User: Which surface of the target does this binder cover? The target is the energy transducer TonB from Caldovatus, and the binder is an 87-residue minibinder.

Target: MLVLGPGRAEGAVTRSATPLAQPRFVYPPESERRGEQGTVVLLLHVDAQGQVAEVTLLSSSGYPALDRAAIAAARQWRFRPALRDGRPVGSTVRAPVTFRLQG

Starting binder: MKSAKELTKEYAEEHKRVVREMGPKNAEEVIRMADVYLLQVDEMSEEEAAENLAVMERAKASAKNGGGIQVLFVHEDSPAALKAANQ

Backbone model:
């Protein structure tokens, strides 16, 4: 059996958290009418059960309605949790969410 | 025929293009995050990439009356992110 010494990449997960289906984004109708576009950057804490335990706004789109829509959607996201050495662990995910209008 | 990883990279490159065209104040930050994501795709299996792409494509379909929404999931604990932080 090979024993890996203290030089291996500690802190790296062996599998990153994987998003599961069913995020529901809604483009706020008032934002569509006002022509508001932008990117909201969220920081998510995904727990060992795959739930989003915390959502932090890292960077605003410049429009509160877009920011709120992204946060509300992110709270409903589910993940297959990250693994470290085969065990489920909490992890952090940065999620840029871009709202773009056609045209 | 494009692989799931290739399609996933194309999605991320399209996200970068959209951000450049829109020119939000945080564009540079978002583009750097997308570049880390592209490195993460290299670390994925084809199955993993297909799962990621399916979720991101469903997010695009959620907009009513022609609006578009794109998302990436950039993992801070991935080998790619940790390697970038050590430079």
């Amino acid at each position: 059996m090979l024993v890996l010494g203290p030089g291996r990449a500690e802190g790296a997960v062996t599998r990153s958290a994987t998003p599961l289906a069913q995020p529901r984004f809604v483009y706020p109708p008032e934002s569509e009418r006002r022509g508001e576009q932008g990117t909201v950057v969220l920081l998510l804490h995904v727990d060992a059960q795959g739930q989003v335990a915390e959502v932090t706004l890292l960077s605003s789109s410049g429009y509160p309605a877009l920011d709120r829509a992204a946060i509300a959607a992110a709270r409903q996201w589910r993940f297959r949790p990250a693994l470290r050495d085969g065990r489920p662990v909490g992890s952090t995910v940065r999620a840029p969410v871009t709202f773009r209008l056609q045209g | 025929m494009k692989s799931a990883k290739e399609l996933t990279k194309e999605y991320a490159e399209e996200h970068k293009r959209v951000v450049r065209e829109m020119g939000p104040k945080n564009a540079e930050e978002v583009i750097r995050m997308a570049d880390v994501y592209l490195l993460q795709v290299d670390e994925m299996s084809e199955e993993e990439a297909a799962e990621n792409l399916a979720v991101m494509e469903r997010a695009k379909a959620s907009a009513k009356n022609g609006g578009g929404i794109q998302v990436l999931f950039v993992h801070e604990d991935s080998p790619a992110a940790l390697k970038a932080a050590n430079q």

Reply: It covers the edge of the target's strand from T92 to R100, a neighbouring hydrophobic patch including P19, F25, W77 and F79, and the face around T39. Binder residues 68 to 76 run along that strand, forming backbone hydrogen bonds, while helices cover the flanks. All structures and outcomes here are model predictions, so experiments might show different effects on binding.

User: The first round is V36I/Y37F/Q70H/H75N. How does it compare with the start?

Reply: It comes out ahead in the prediction and becomes the baseline. Binder positions 36 and 37, in the second helix, stay clear of the target. H70 keeps the backbone hydrogen bond to the target's T98. In the loop, the smaller N75 gives up contact with the target's V93 but still hydrogen-bonds to the A17 backbone. No single replacement can take the credit.

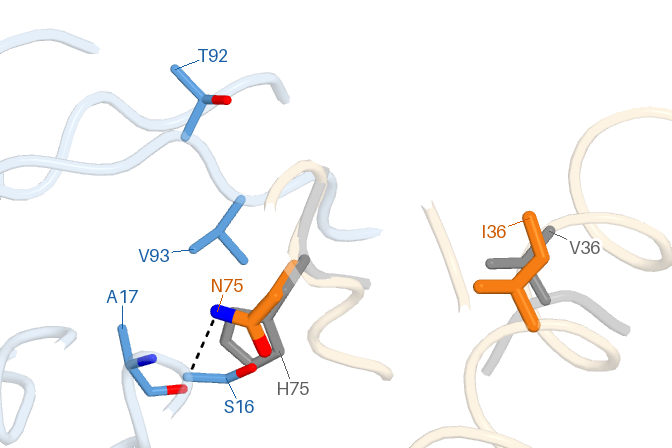
H75N and V36I are shown with the target's S16, A17, T92 and V93, with old side chains gray, new ones orange and target residues blue. Throughout, dashed lines are the polar contacts of just the one model drawn; a bond that most other predictions lack is treated as absent in the text.

User: What about V18I/M22L/V55A/V74I?

Reply: The prediction is about level, so the baseline stays. In the first helix, I18 still meets the target's R100, but L22 retains only Q37 of methionine's partners. A55 loses the target's P23 and F25, while I74 adds contact with R94 and P96. Gains and losses may cancel.

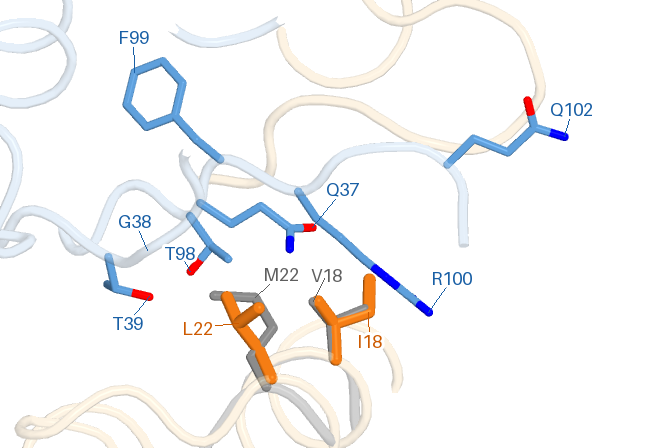
M22L and V18I are shown near the target's Q37, G38, T98 and R100.

User: And P24Y/E29P/N75L/E76F?

Reply: That set comes out behind in the prediction. Y24 gains a hydrogen bond to the target's T39 backbone, but the binder's N26 loses its own. L75 cannot hydrogen-bond through its side chain to the target's A17, and F76 forfeits the salt bridge with R94. These polar losses may matter, as may a proline in the second helix.

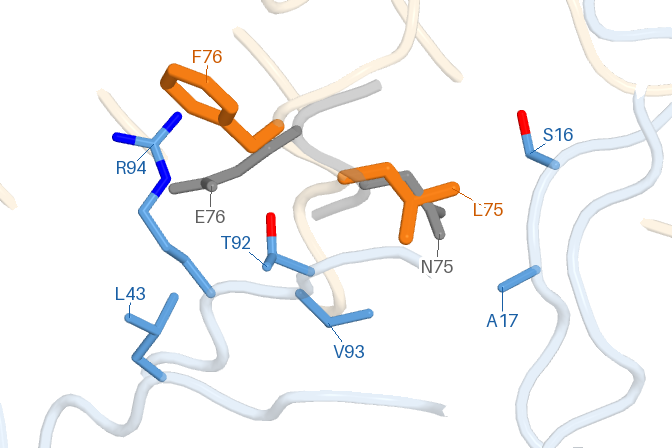
N75L and E76F appear beside the target's S16, A17, T92 and R94.

User: How does E29D/L72A/F73Q/D77E fare?

Reply: It comes out far behind in the prediction. The binder's F73 sits among the target's P19, W77, F79, V93 and A95, whereas polar Q73 reaches only W77 and V93. D29 stays off the target, A72 keeps its backbone bond to P96, and E77 adds hydrogen bonds to T92. Losing the aromatic ring is a plausible cause, though it is not isolated here.

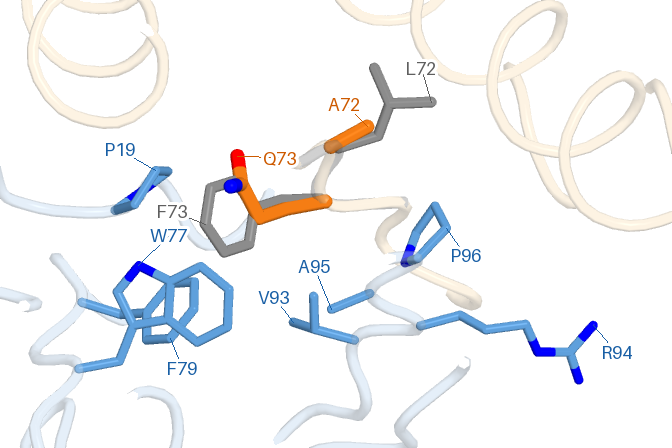
F73Q and L72A are drawn with the target's P19, W77, F79, V93 and P96.

User: What does R58E do alone?

Reply: The prediction hardly moves, and the baseline stands. From the binder's third helix, arginine hydrogen-bonds to the target's Q22 and the P23 backbone, while glutamate simply rests against Q22. Those bonds appear dispensable.

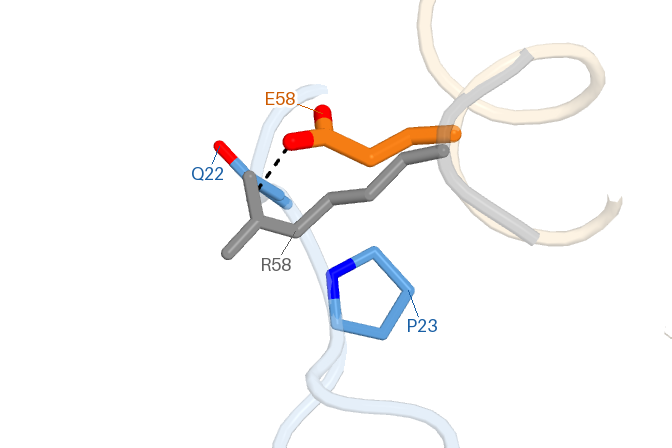
R58E is shown beside the target's Q22 and P23.

User: And E29L?

Reply: It draws level in the prediction and is not kept. The binder's E29 only grazes the target's V41, S59 and R94, and leucine likewise only brushes V41 and S59. The position seems too peripheral for a hydrophobic side chain to help.

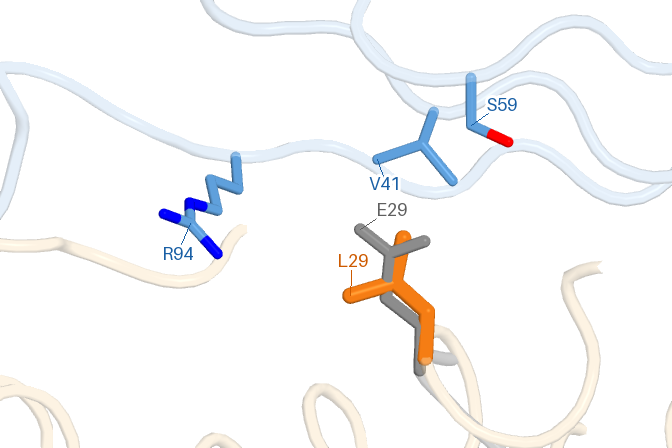
E29L appears near the target's V41, S59 and R94.

User: What happens with V55R?

Reply: Arginine comes out behind in the prediction. In the third helix, valine touches the target's P19, P23 and F25, and arginine keeps only P19. Alanine shed the same contacts within a level set, so arginine's bulk or charge is the likelier trouble. The binder's E48, E51 and N52 also lose contacts.

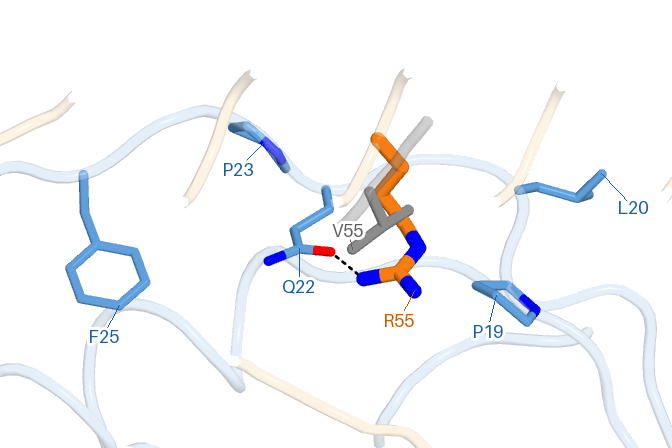
V55R is shown against the target's P19, P23 and F25.

User: How about E51K, on the same helix?

Reply: In the prediction it comes out ahead, making it the new baseline. Glutamate touches the target's T18 and forms a salt bridge with R80. Lysine lies along T18 and L20, and the binder's E48 takes over the bridge to R80. The gain may come from lysine's long aliphatic stem adding contact while a neighbour preserves the charge pair.

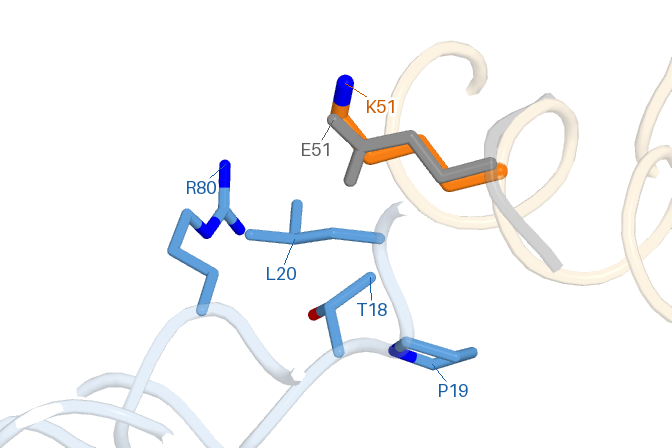
E51K is drawn with the target's T18, L20 and R80.

User: Next is V19L/V30S/F73V/D77E.

Reply: This combination comes out behind in the prediction. The binder's L19 gains contact with the target's T39, but S30 largely lets go of T39 and P96. V73 stays in the hydrophobic patch without reaching A95, and E77 loses aspartate's hydrogen bond to the target's S16. The smaller side chains may fill the interface less well, though the causes are entangled.

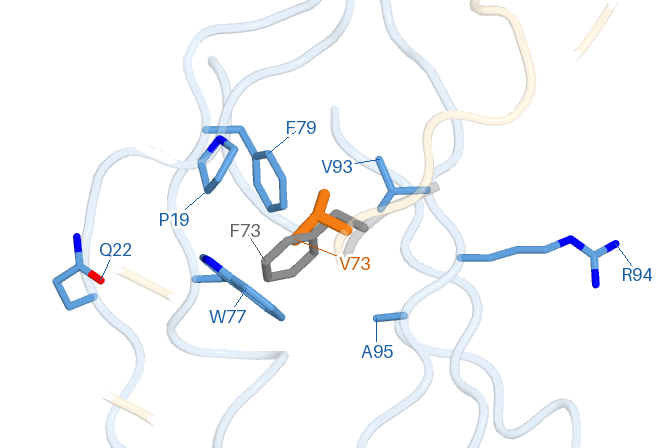
F73V is shown among the target's P19, W77, F79, V93 and A95.

User: What about V18I/K51E/N75P/S78P?

Reply: The prediction has it coming out behind. Restored E51 reclaims the target's R80 from the binder's E48 and leaves T18 and L20, which fits the earlier result there. P75 loses the hydrogen bond to the target's A17, a second possible cost. I18 still touches the target's R100, and position 78 remains marginal.

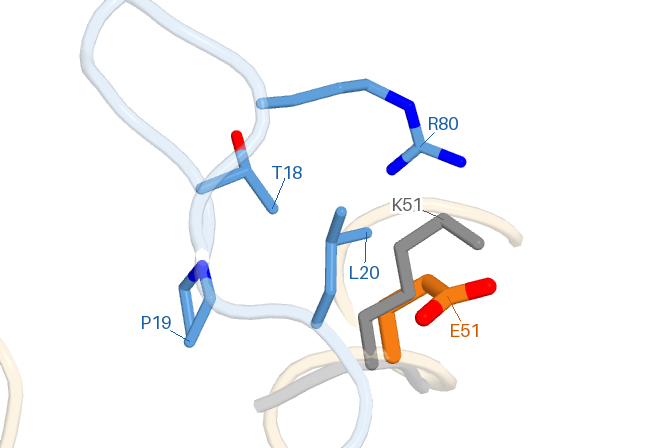
K51E appears beside the target's T18, L20 and R80.

User: And E29K/H70R/F73W/L82I?

Reply: By a wide margin, it comes out behind in the prediction. Despite its size, W73 touches only the target's P19 and V93, suggesting a poor fit. The binder's K51 also leaves the target's T18 and L20 and ends up near the like-charged R80. R70 keeps its backbone bond, while positions 29 and 82 have little or no contact.

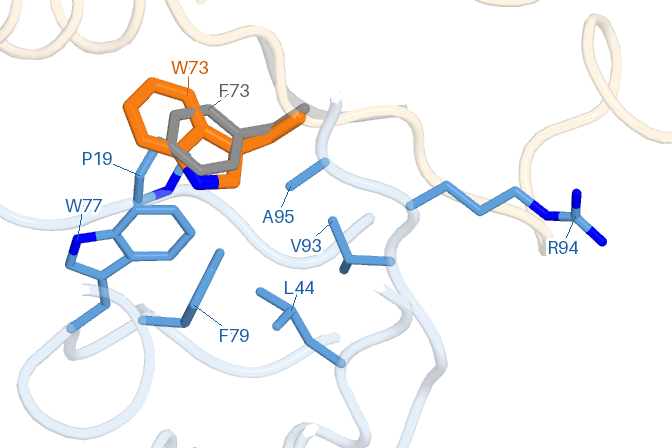
F73W is drawn with the target's P19, W77, F79 and V93.

User: How does E21Q/I69E/V71G/F73Y do?

Reply: It comes out behind the baseline in the prediction. Q21 loses the salt bridge to the target's R100. E69 forms one instead, but abandons isoleucine's hydrophobic contacts with the target's F25, V26, Y27 and F99. G71 loses F25 too, and Y73 keeps only P19 and V93. The binder's strand probably needs that nonpolar face.

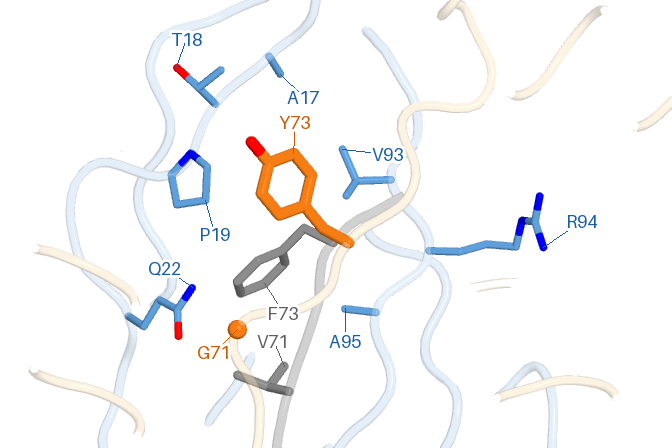
F73Y and V71G are shown near the target's P19, V93 and A95.

User: What about H70I alone?

Reply: Isoleucine comes out behind in the prediction. Both residues make the same backbone hydrogen bond from the binder's strand to the target's T98, so local contacts do not explain it. Farther away, the third helix loses some contact with the target's T18, L20 and F25.

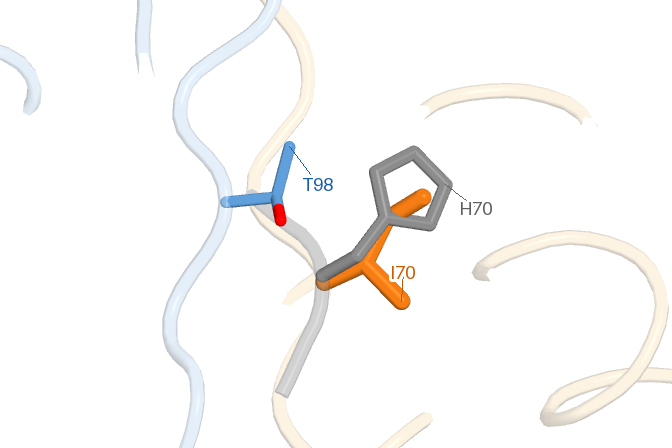
H70I is shown beside the target's T98.

User: And F73H alone?

Reply: Histidine comes out behind phenylalanine in the prediction. Its smaller, more polar ring retains the target's P19 and V93 but loses W77, F79 and A95. The binder's E48 also loses its bridge to the target's R80. This isolates position 73 and suggests that the patch prefers a fully nonpolar ring.

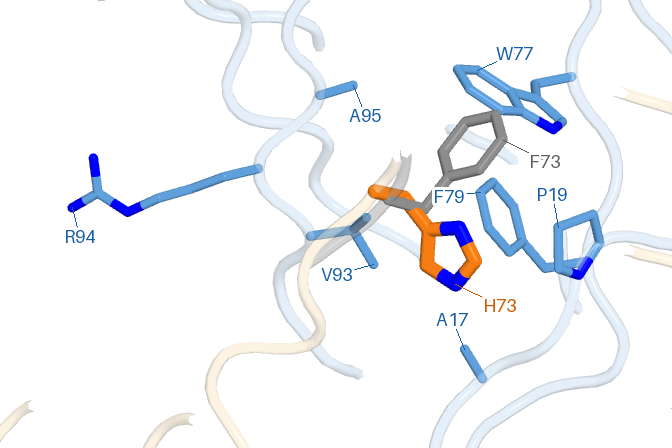
F73H appears among the target's P19, W77, F79, V93 and A95.

User: What comes of V19D/E48Y/K51R/I69L?

Reply: It comes out far behind in the prediction, with no reliable placement on the target, so new contacts cannot be described. The set removes the binder's acidic partner for the target's R80, reshapes position 69 beside F25 and F99, and puts a charge into the first helix. Any of these could contribute.

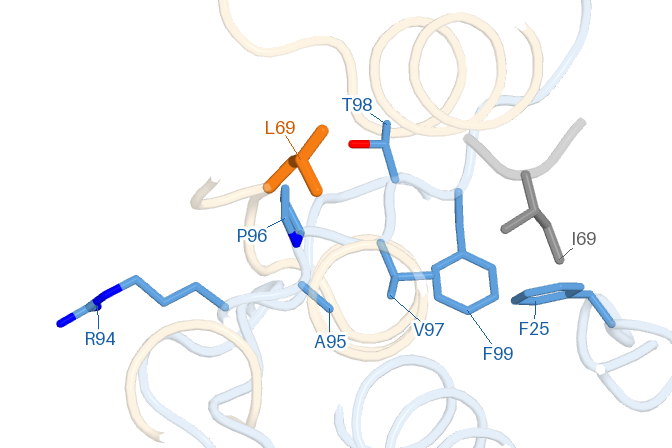
I69L is shown near the target's F25 and F99, with the variant laid onto the earlier design's pose.

User: How about G68Q?

Reply: The two are about even in the prediction, so glycine stays. This strand position hydrogen-bonds to the target's R100 through its backbone, which glutamine does equally well.

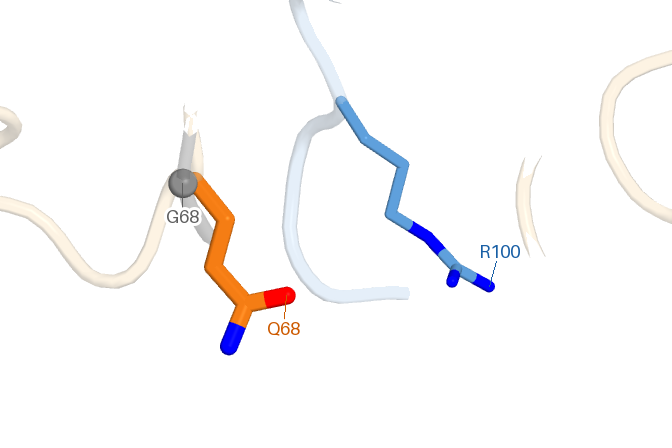
G68Q is drawn beside the target's R100.

User: And K51L/N65K/H70Y/V74I?

Reply: The prediction shows little difference, leaving the baseline in place. L51 touches the target's T18 and L20 just as lysine does, hinting that aliphatic contact matters more there than positive charge. K65 only skims the target's Q102, Y70 keeps the backbone bond to T98, and I74 again adds contact with R94 and P96.

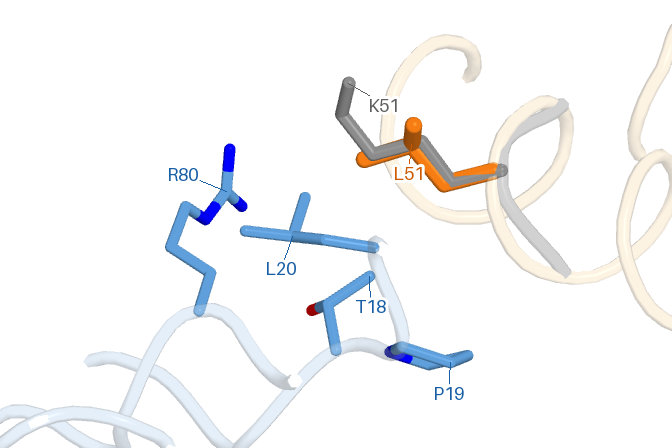
K51L appears with the target's T18, L20 and R80.

User: What does A59M do?

Reply: Methionine comes out behind in the prediction. Alanine, in the third helix, touches the target's F25, and methionine also reaches Q22, P23 and W77. However, the binder's E48 and K51 lose their hold on the target's T18, and K51 on L20. The extra bulk may nudge the helix out of position.

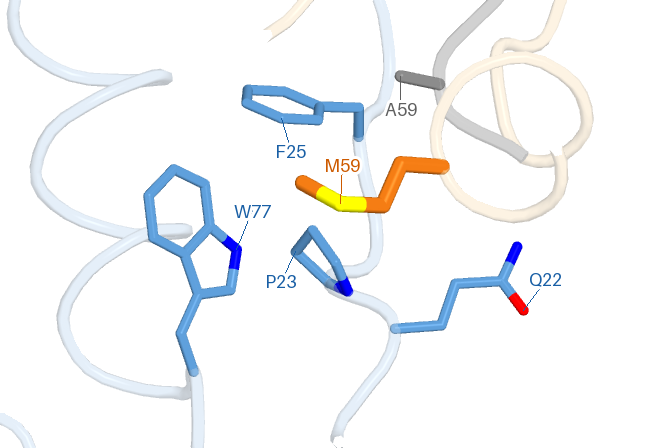
A59M is shown against the target's Q22, P23, F25 and W77.

User: And G66Y?

Reply: It ends up roughly tied in the prediction and is not carried forward. This loop glycine only grazes the target's Q102, whereas tyrosine lies against Y27 and E32. The binder's V55 and S62 meanwhile lose the target's F25, perhaps offsetting the gain.

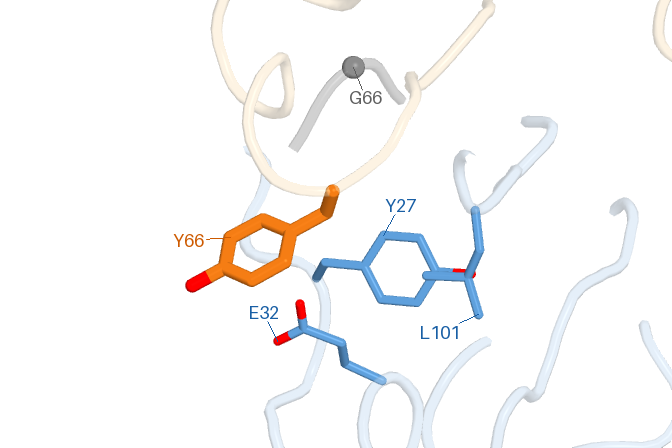
G66Y is drawn near the target's Y27 and E32, with the old binder laid onto the new pose.

User: Which design is best overall?

Reply: The baseline carrying V36I/Y37F/E51K/Q70H/H75N comes out far ahead of the start in the prediction, with a confidently modelled interface.

Final binder: MKSAKELTKEYAEEHKRVVREMGPKNAEEVIRMADIFLLQVDEMSEEEAAKNLAVMERAKASAKNGGGIHVLFVNEDSPAALKAANQ

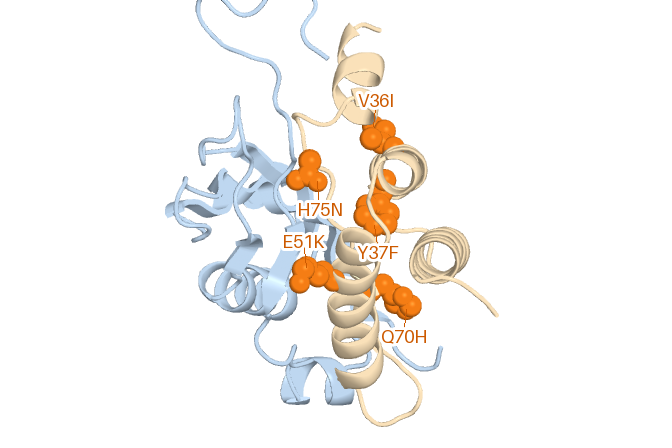
The whole final complex is shown with the target pale blue, the binder pale orange and side chains that differ from the start as orange spheres.

User: So what does this target want from a binder?

Reply: The predictions favor backbone pairing along the target's strand, through binder positions 68, 70, 74 and 76, backed by well-fitted hydrophobic side chains. Phenylalanine suits position 73, against the target's P19, W77, F79, V93 and A95. Every design replacing it falls behind, although only histidine is tested alone. The binder's I69 and V71 cover the target's F25 and appear worth keeping nonpolar.

On the third helix, the predictions favor small residues at 55 and 59, an aliphatic stretch at 51 against the target's T18 and L20, and glutamate at 48 to pair with R80. The best design also retains binder E21 and E76 opposite the target's R100 and R94, and N75 bonded to the A17 backbone, though none is tested alone.

The things to avoid, as predicted, are arginine at 55, methionine at 59, isoleucine at 70, and probably polar or oversized residues at 73. Binder positions 29, 58, 66 and 68 tolerate the single replacements tried, but added contact by itself does not ensure stronger predicted binding.